Biochemist: A tryptophan sits in the middle of this helical site on a DUF6594 domain-containing protein from Hypocreales. How does our antibody Fv meet it?

The target: MDVENGTGREGFPRLARRMAETPDYETFVFRKFDRLSARNLLHLESKLAYLEWQLDKADEQAAASPDNETLRSLRVWEAFEENSKHAGRLEQTRMKIAEDIRETLKEYRKICCIVS

The starting Fv: VH: DVQLQESGPSLVKPSQTLSLTCSVTGDSISYKPWSWIRKFPGNRLEYMGFVIAYFFEQYNPSLKSRISITRDTSKNQYYLDLNSVTTEDTATYYCANLDKGYWGQGTLVTVSA VL: DIVLTQSPATLSVTPGNSVSLSCRASQSIELYLHWYQQKSHESPRLLIKYASTLMSGIPSRFSGSGSGTDFTLSINSVETEDFGMYFCQQDLDDIGTFGGGTKLEIK

Here is the predicted structure of the unmutated complex.
Amino acid sequence: MDVENGTGREGFPRLARRMAETPDYETFVFRKFDRLSARNLLHLESKLAYLEWQLDKADEQAAASPDNETLRSLRVWEAFEENSKHAGRLEQTRMKIAEDIRETLKEYRKICCIVS
Amino acid sequence: DVQLQESGPSLVKPSQTLSLTCSVTGDSISYKPWSWIRKFPGNRLEYMGFVIAYFFEQYNPSLKSRISITRDTSKNQYYLDLNSVTTEDTATYYCANLDKGYWGQGTLVTVSA
Amino acid sequence: DIVLTQSPATLSVTPGNSVSLSCRASQSIELYLHWYQQKSHESPRLLIKYASTLMSGIPSRFSGSGSGTDFTLSINSVETEDFGMYFCQQDLDDIGTFGGGTKLEIK
Repeated sequence: MDVENGTGREGFPRLARRMAETPDYETFVFRKFDRLSARNLLHLESKLAYLEWQLDKADEQAAASPDNETLRSLRVWEAFEENSKHAGRLEQTRMKIAEDIRETLKEYRKICCIVS
Repeated sequence: DVQLQESGPSLVKPSQTLSLTCSVTGDSISYKPWSWIRKFPGNRLEYMGFVIAYFFEQYNPSLKSRISITRDTSKNQYYLDLNSVTTEDTATYYCANLDKGYWGQGTLVTVSA
Repeated sequence: DIVLTQSPATLSVTPGNSVSLSCRASQSIELYLHWYQQKSHESPRLLIKYASTLMSGIPSRFSGSGSGTDFTLSINSVETEDFGMYFCQQDLDDIGTFGGGTKLEIK
């Protein structure tokens, strides 16, 4: 037990040292937000499921297209990327979904690192 | 083979809540959209809403204050609750996965005093 | 709201003849148009997805065409089991909509 230094105040360095020297110091000082983190993961998983469904629909719709560039865009990234830049093309919607998936996965991975 | 089966009451009084269950066999309800559709007398179909995953559901705006679609993955079931029914809610109710073309047999629900 | 208008409301045909059923959308739905058949006392049966893709197990006398706002379901040489209701459905929106239906009946 640290002897009181007479001021009754501790700076972050001394408090951090006391916490590190105590078994399970995270239990004493840092609240775990495991339930909030799990809830947030469930929200992100739900959004990913929705986006996967939307992408599947868009891909199946594109596969039914008679347009050769649409069909090529299902197989070739360069075609997909270039065609997604043009208004009115199916690739624009599919690229937006793909970008939303990427962003959602980034947030999902951030939370998985915190919870683990 | 995927099979869907609706169950619930066939008669509901006005102002009560209509509650139906869809039991799904042959496929998991996880990560797929599961819908409720109803057919009115006169053969008009109305898409009521869907649920996908744990926290994603959407409803027909005409019903959104009265409708709830929920699920229980441990029982592989999903549910329809329609509050404050009137005789205009008399219809055959179907559960479905529209992407795959899976439909239940349908259950006629009559709303009558 | 996307409205699907089906025409005609009723189509009378002698078995063996061919028919075409129309579905018109109030705005472009690209290829997000699907066709269902519903016979008396049965559940709807998905015939065609994405305007023209015939579902497994559906007879080849059924075909679909169109894109954007105008879509057609064609039945070549109608058979007696084909009579019933036909609905188009769009899922460009998350809450899709159905057309009012066409009743195909024996002449």

Structural biologist: That is W53, surrounded by H:P33, H:F50, H:I52 and H:D99. H: and L: mark the heavy and light chains, each numbered sequentially, and unprefixed residues are the target's. The structures and the shifts in binding all come from computation, with nothing measured.

Biochemist: The first mutant has H:F56V, at a CDR-H2 ring lying against S46 and Y50, and L:S52R, at a CDR-L2 serine grazing A64. What happens?

Structural biologist: It ranks about level with the start, which remains the running best. The pose shifts: valine keeps the ring's partners and arginine reaches A64 and P66, but H:I52 leaves Y50 and H:Y54 leaves L42. Gains and losses may cancel.

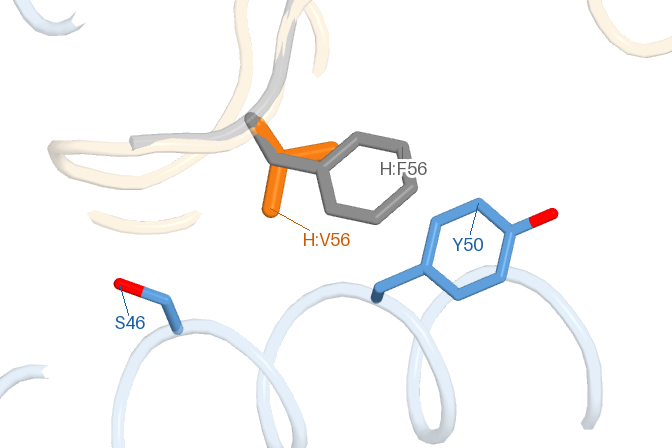
H:F56V beside S46 and Y50, with the old binder laid onto the new pose, the old side chain gray, the new orange and target residues blue. Throughout, dashed lines are the polar contacts of just the one model drawn; a bond that most other predictions lack is treated as absent in the text.

Biochemist: What about H:D99Y with L:D94Y? The CDR-H3 aspartate hydrogen-bonds to W53, and the CDR-L3 one to Y50 and Q54.

Structural biologist: That scores below the running best. H:Y99 touches W53 and K57 and bonds to E60, while L:Y94 simply rests on Y50. The new contacts probably fail to repay the aspartates' lost hydrogen bonds.

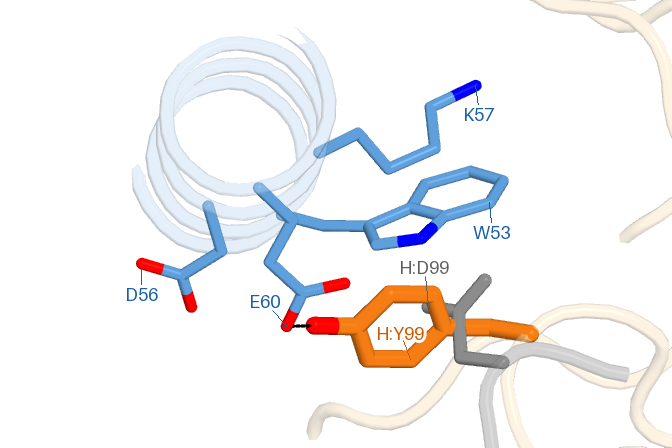
H:D99Y with W53, D56, K57 and E60.

Biochemist: L:Y32 lies against K57 and Q61, while L:Y50 touches Q61 and hydrogen-bonds to E60. How do L:Y32F and L:Y50K fare?

Structural biologist: The predicted effect is negative. Phenylalanine keeps the same neighbours, but lysine contacts E60 and A64 without forming a salt bridge. Losing the ring against Q61 may be the cost.

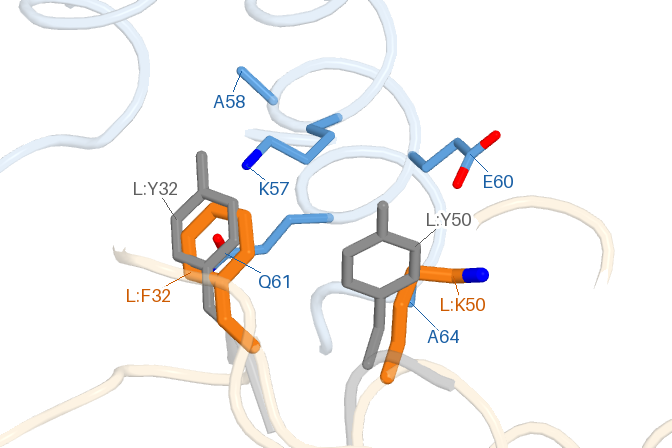
L:Y50K and L:Y32F among K57, E60, Q61 and A64.

Biochemist: And L:Y50F, removing the hydroxyl that bonds to E60, with L:S52A beside A64?

Structural biologist: The ranking hardly moves, so neither is kept. Alanine makes no lasting contact, while phenylalanine covers K57, E60 and Q61. The hydroxyl seems dispensable, though a new H:Y31 bond to E45 could be compensating.

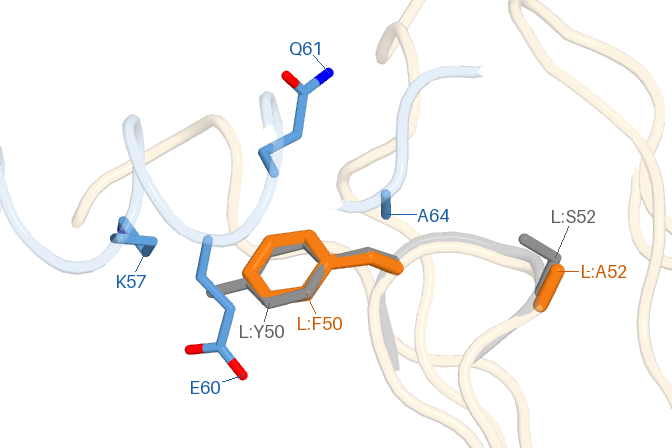
L:Y50F and L:S52A near K57, E60, Q61 and A64.

Biochemist: In CDR-H2, H:I52 sits against A49, Y50 and W53, and H:E57 has no stable target partner. What do H:I52L and H:E57I do?

Structural biologist: This mutant comes out ahead in the prediction and becomes the running best. Leucine touches the same residues, H:I57 stays off the target, and L:D94 replaces H:D99 in packing against W53. Leucine's branching may fit better, but the contacts don't settle the cause.

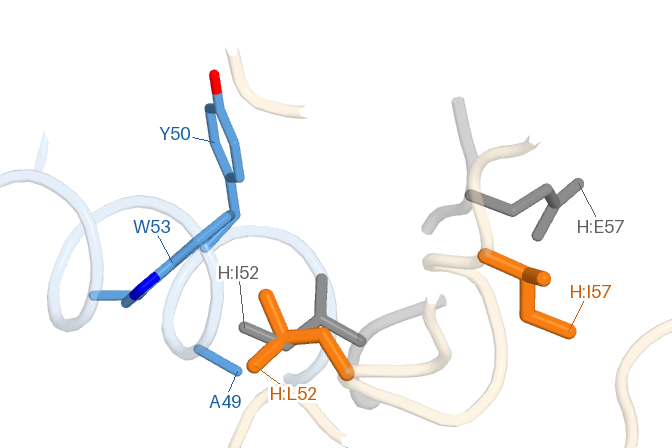
H:I52L and H:E57I with A49, Y50 and W53.

Biochemist: From there, take H:P33L, where proline meets W53, and L:L31H, where leucine touches Q61, A64 and S65.

Structural biologist: It ranks far lower. The complex cannot be placed reliably, so there are no new contacts to interpret. Proline's rigidity might shape CDR-H1, but either change could be responsible.

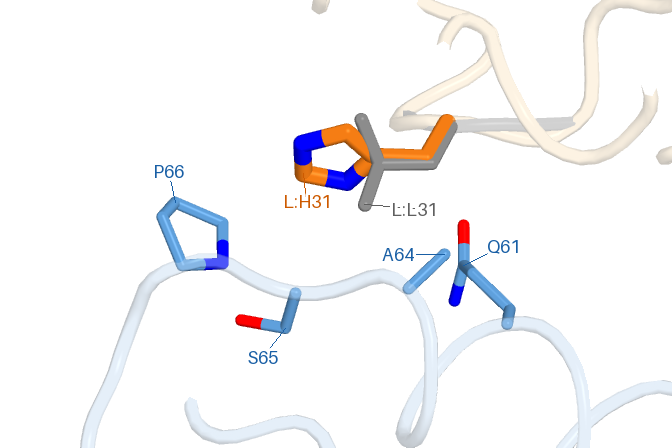
L:L31H laid onto the earlier design's pose, near Q61, A64, S65 and P66.

Biochemist: Suppose H:F56V and L:S52R return on this background, where the phenylalanine touches only Y50 and the serine still grazes A64.

Structural biologist: Now the pair scores above the running best and is carried forward. Valine contacts S46 and Y50, arginine lies along A64 and P66, and H:F55 settles against S46. The earlier losses don't recur, which suggests the neighbouring CDR-H2 changes help accommodate the pair.

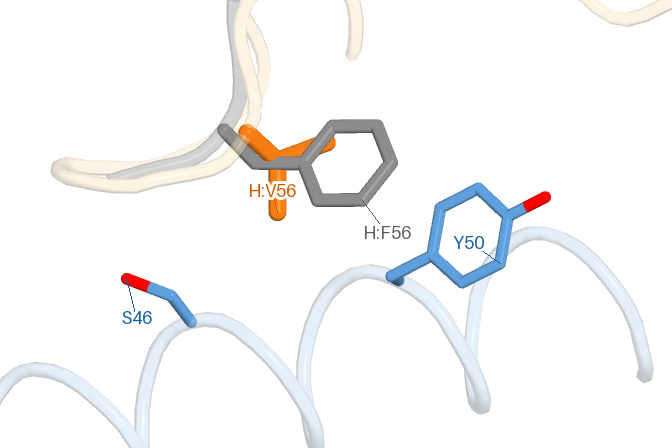
H:F56V beside S46 and Y50.

Biochemist: What of L:Y32T and L:D91S? The tyrosine leans on K57 and Q61, and the aspartate's backbone hydrogen-bonds to K57.

Structural biologist: This is expected to be a stronger binder, and it becomes the running best. Threonine only brushes Q61, and serine K57. However, L:D94 gains a salt bridge to K57, and L:Y50 moves its hydrogen bond from E60 to K57's backbone. Smaller neighbours may free the lysine to pair with L:D94.

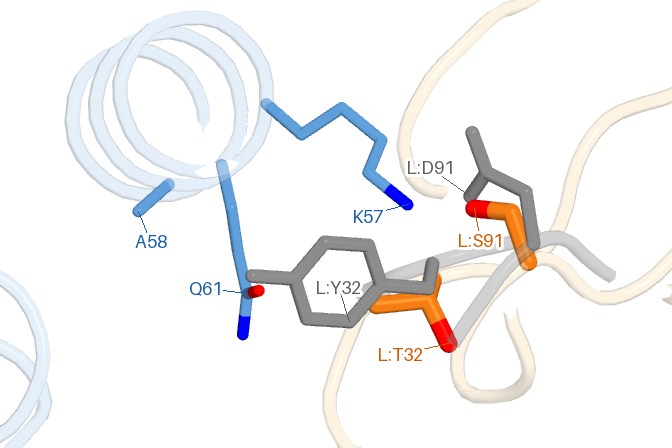
L:Y32T and L:D91S around K57, A58 and Q61.

Biochemist: How about H:P33M, at the proline against W53, with L:L31G, at the leucine now touching Q61 and S65?

Structural biologist: It comes out behind in the prediction. Methionine still meets W53, but glycine scarcely reaches Q61, and the H:Y31 bond to E45 disappears. Both changes could loosen their loops.

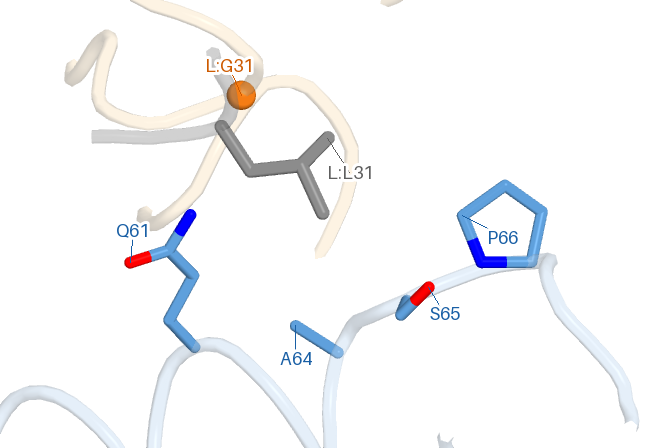
L:L31G with Q61, A64, S65 and P66.

Biochemist: H:Y54 rests on L42. L:D94 bonds to Y50 and Q54, touches W53 and pairs with K57. What follows from H:Y54P and L:D94G?

Structural biologist: The mutant ranks lower. Proline leaves L42 and just skims S46, while glycine holds no steady contact. Losing either the hydrophobic packing or the polar network could explain it.

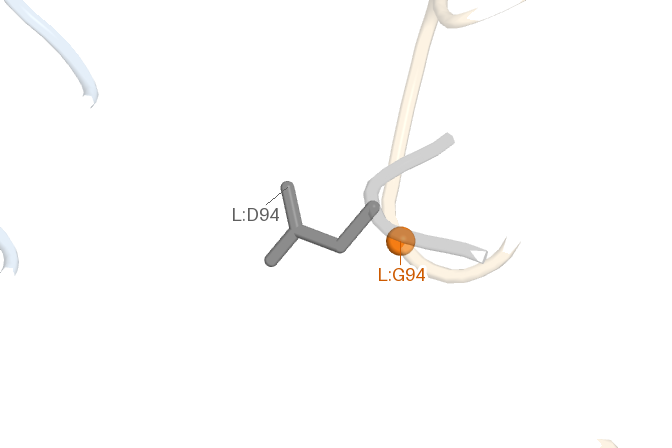
L:D94G, with the old binder laid onto the new pose.

Biochemist: And L:D94Y in that same network, together with H:Y31L, where tyrosine bonds to E45 and touches A49?

Structural biologist: That scores far below the running best. Leucine retains only a faint contact with A49. L:Y94 spreads over Y50, W53, Q54 and K57 and still bonds to Q54, but lacks the salt bridge and the Y50 bond. Bulk seems a poor substitute for charge here.

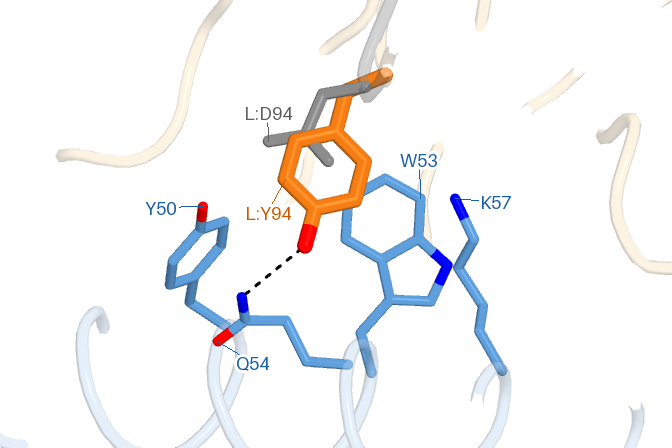
L:D94Y among Y50, W53, Q54 and K57.

Biochemist: What if L:D94S replaces that K57 partner, while L:L31W replaces the leucine on Q61 and S65?

Structural biologist: It is expected to be a weaker binder. Tryptophan covers Q61, A64, S65 and P66 and bonds to Q61's backbone, but serine touches only W53. The lost polar network plausibly outweighs the extra packing.

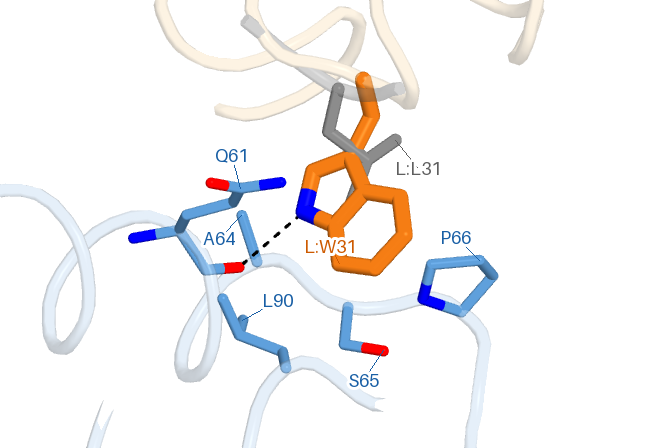
L:L31W near Q61, A64, S65 and P66.

Biochemist: Consider H:Y54M, at the L42 contact, and L:Y50F, whose tyrosine lies on E60 and Q61 and bonds to K57's backbone.

Structural biologist: The predicted effect is about neutral, and the running best stands. Methionine keeps L42, and phenylalanine contacts K57, E60 and Q61. Packing appears to matter more than either hydroxyl.

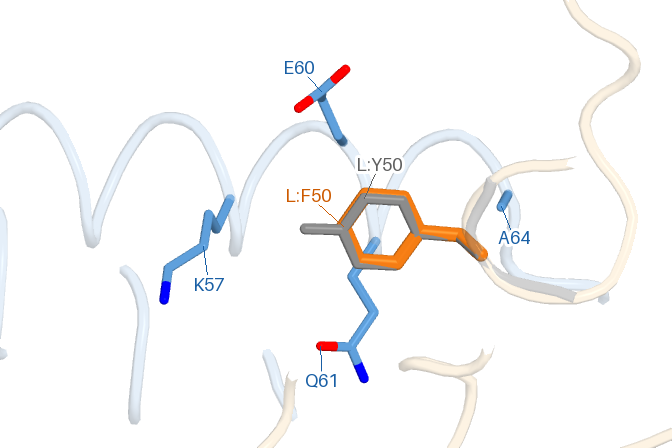
L:Y50F with K57, E60, Q61 and A64.

Biochemist: How does H:Y31D, at the tyrosine on E45 and A49, fare alongside H:Y54W, at the one on L42?

Structural biologist: It roughly ties and isn't carried forward. Tryptophan maintains the L42 contact, while aspartate loses E45 and hardly reaches A49. The E45 bond therefore looks optional, unless tryptophan masks its loss.

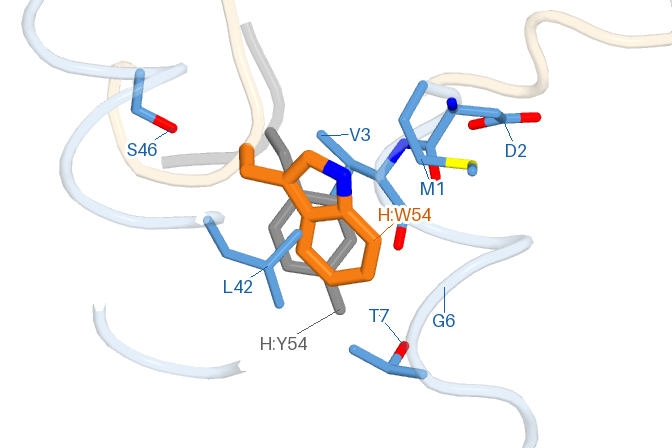
H:Y54W near L42, S46 and the target's N-terminal residues, with the old binder laid onto the new pose.

Biochemist: And H:L52F with H:D99F? The leucine nestles against A49, Y50 and W53, and the aspartate hydrogen-bonds to W53.

Structural biologist: This one ranks lower. H:F52 keeps those neighbours, and H:F99 touches W53, K57 and E60 without the hydrogen bond. The H:F55 backbone bond to S46 and the H:Y31 bond to E45 also go, perhaps because the larger rings displace the loops.

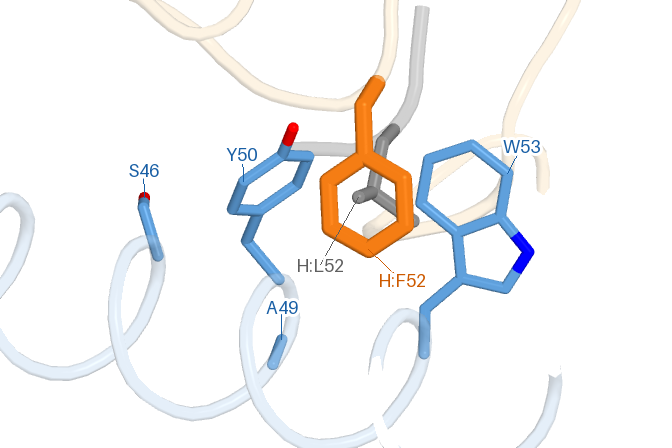
H:L52F with S46, A49, Y50 and W53.

Biochemist: Which design is best overall?

Structural biologist: The one carrying H:I52L, H:F56V, H:E57I, L:Y32T, L:S52R and L:D91S. It ranks far higher than the start, with a confidently predicted interface.

Its sequence: VH: DVQLQESGPSLVKPSQTLSLTCSVTGDSISYKPWSWIRKFPGNRLEYMGFVLAYFVIQYNPSLKSRISITRDTSKNQYYLDLNSVTTEDTATYYCANLDKGYWGQGTLVTVSA VL: DIVLTQSPATLSVTPGNSVSLSCRASQSIELTLHWYQQKSHESPRLLIKYARTLMSGIPSRFSGSGSGTDFTLSINSVETEDFGMYFCQQSLDDIGTFGGGTKLEIK

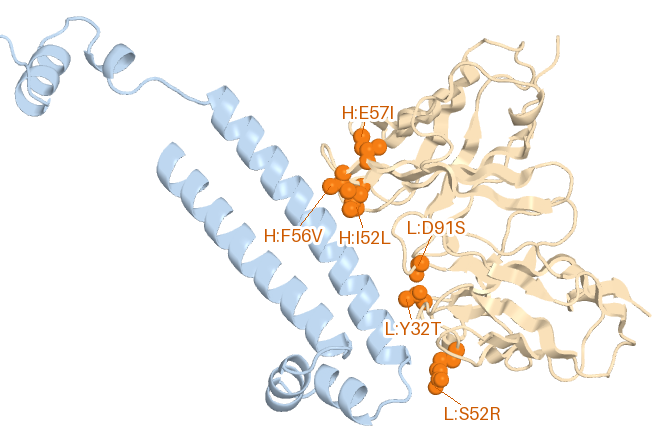
The whole final complex, with the target pale blue, the binder pale orange and side chains that differ from the start as orange spheres.

Biochemist: So what does this target want from a binder?

Structural biologist: The changes come in pairs, so individual preferences are inferences. Around W53, the predictions favor hydrophobic packing from H:P33, H:F50 and H:L52, plus a hydrogen bond from H:D99. Toward L42 and S46, they favor a sizeable hydrophobic side chain at H:54, the backbone bond from H:F55 and, on this background, a compact H:V56.

On the light chain, they favor aspartate at L:94 to engage Y50, Q54 and K57, with small residues nearby at L:32 and L:91. An aromatic ring at L:50 suits E60 and Q61, framework L:K49 pairs with E60, and L:L31 and L:R52 cover the helix end and adjoining loop.

They argue against replacing either L:D94 or H:D99 with an aromatic ring, shrinking L:D94, putting lysine at L:50, or changing H:P33 and L:L31 together. A side chain that touches more of this target is not necessarily favored, especially when it gives up a well-placed charge.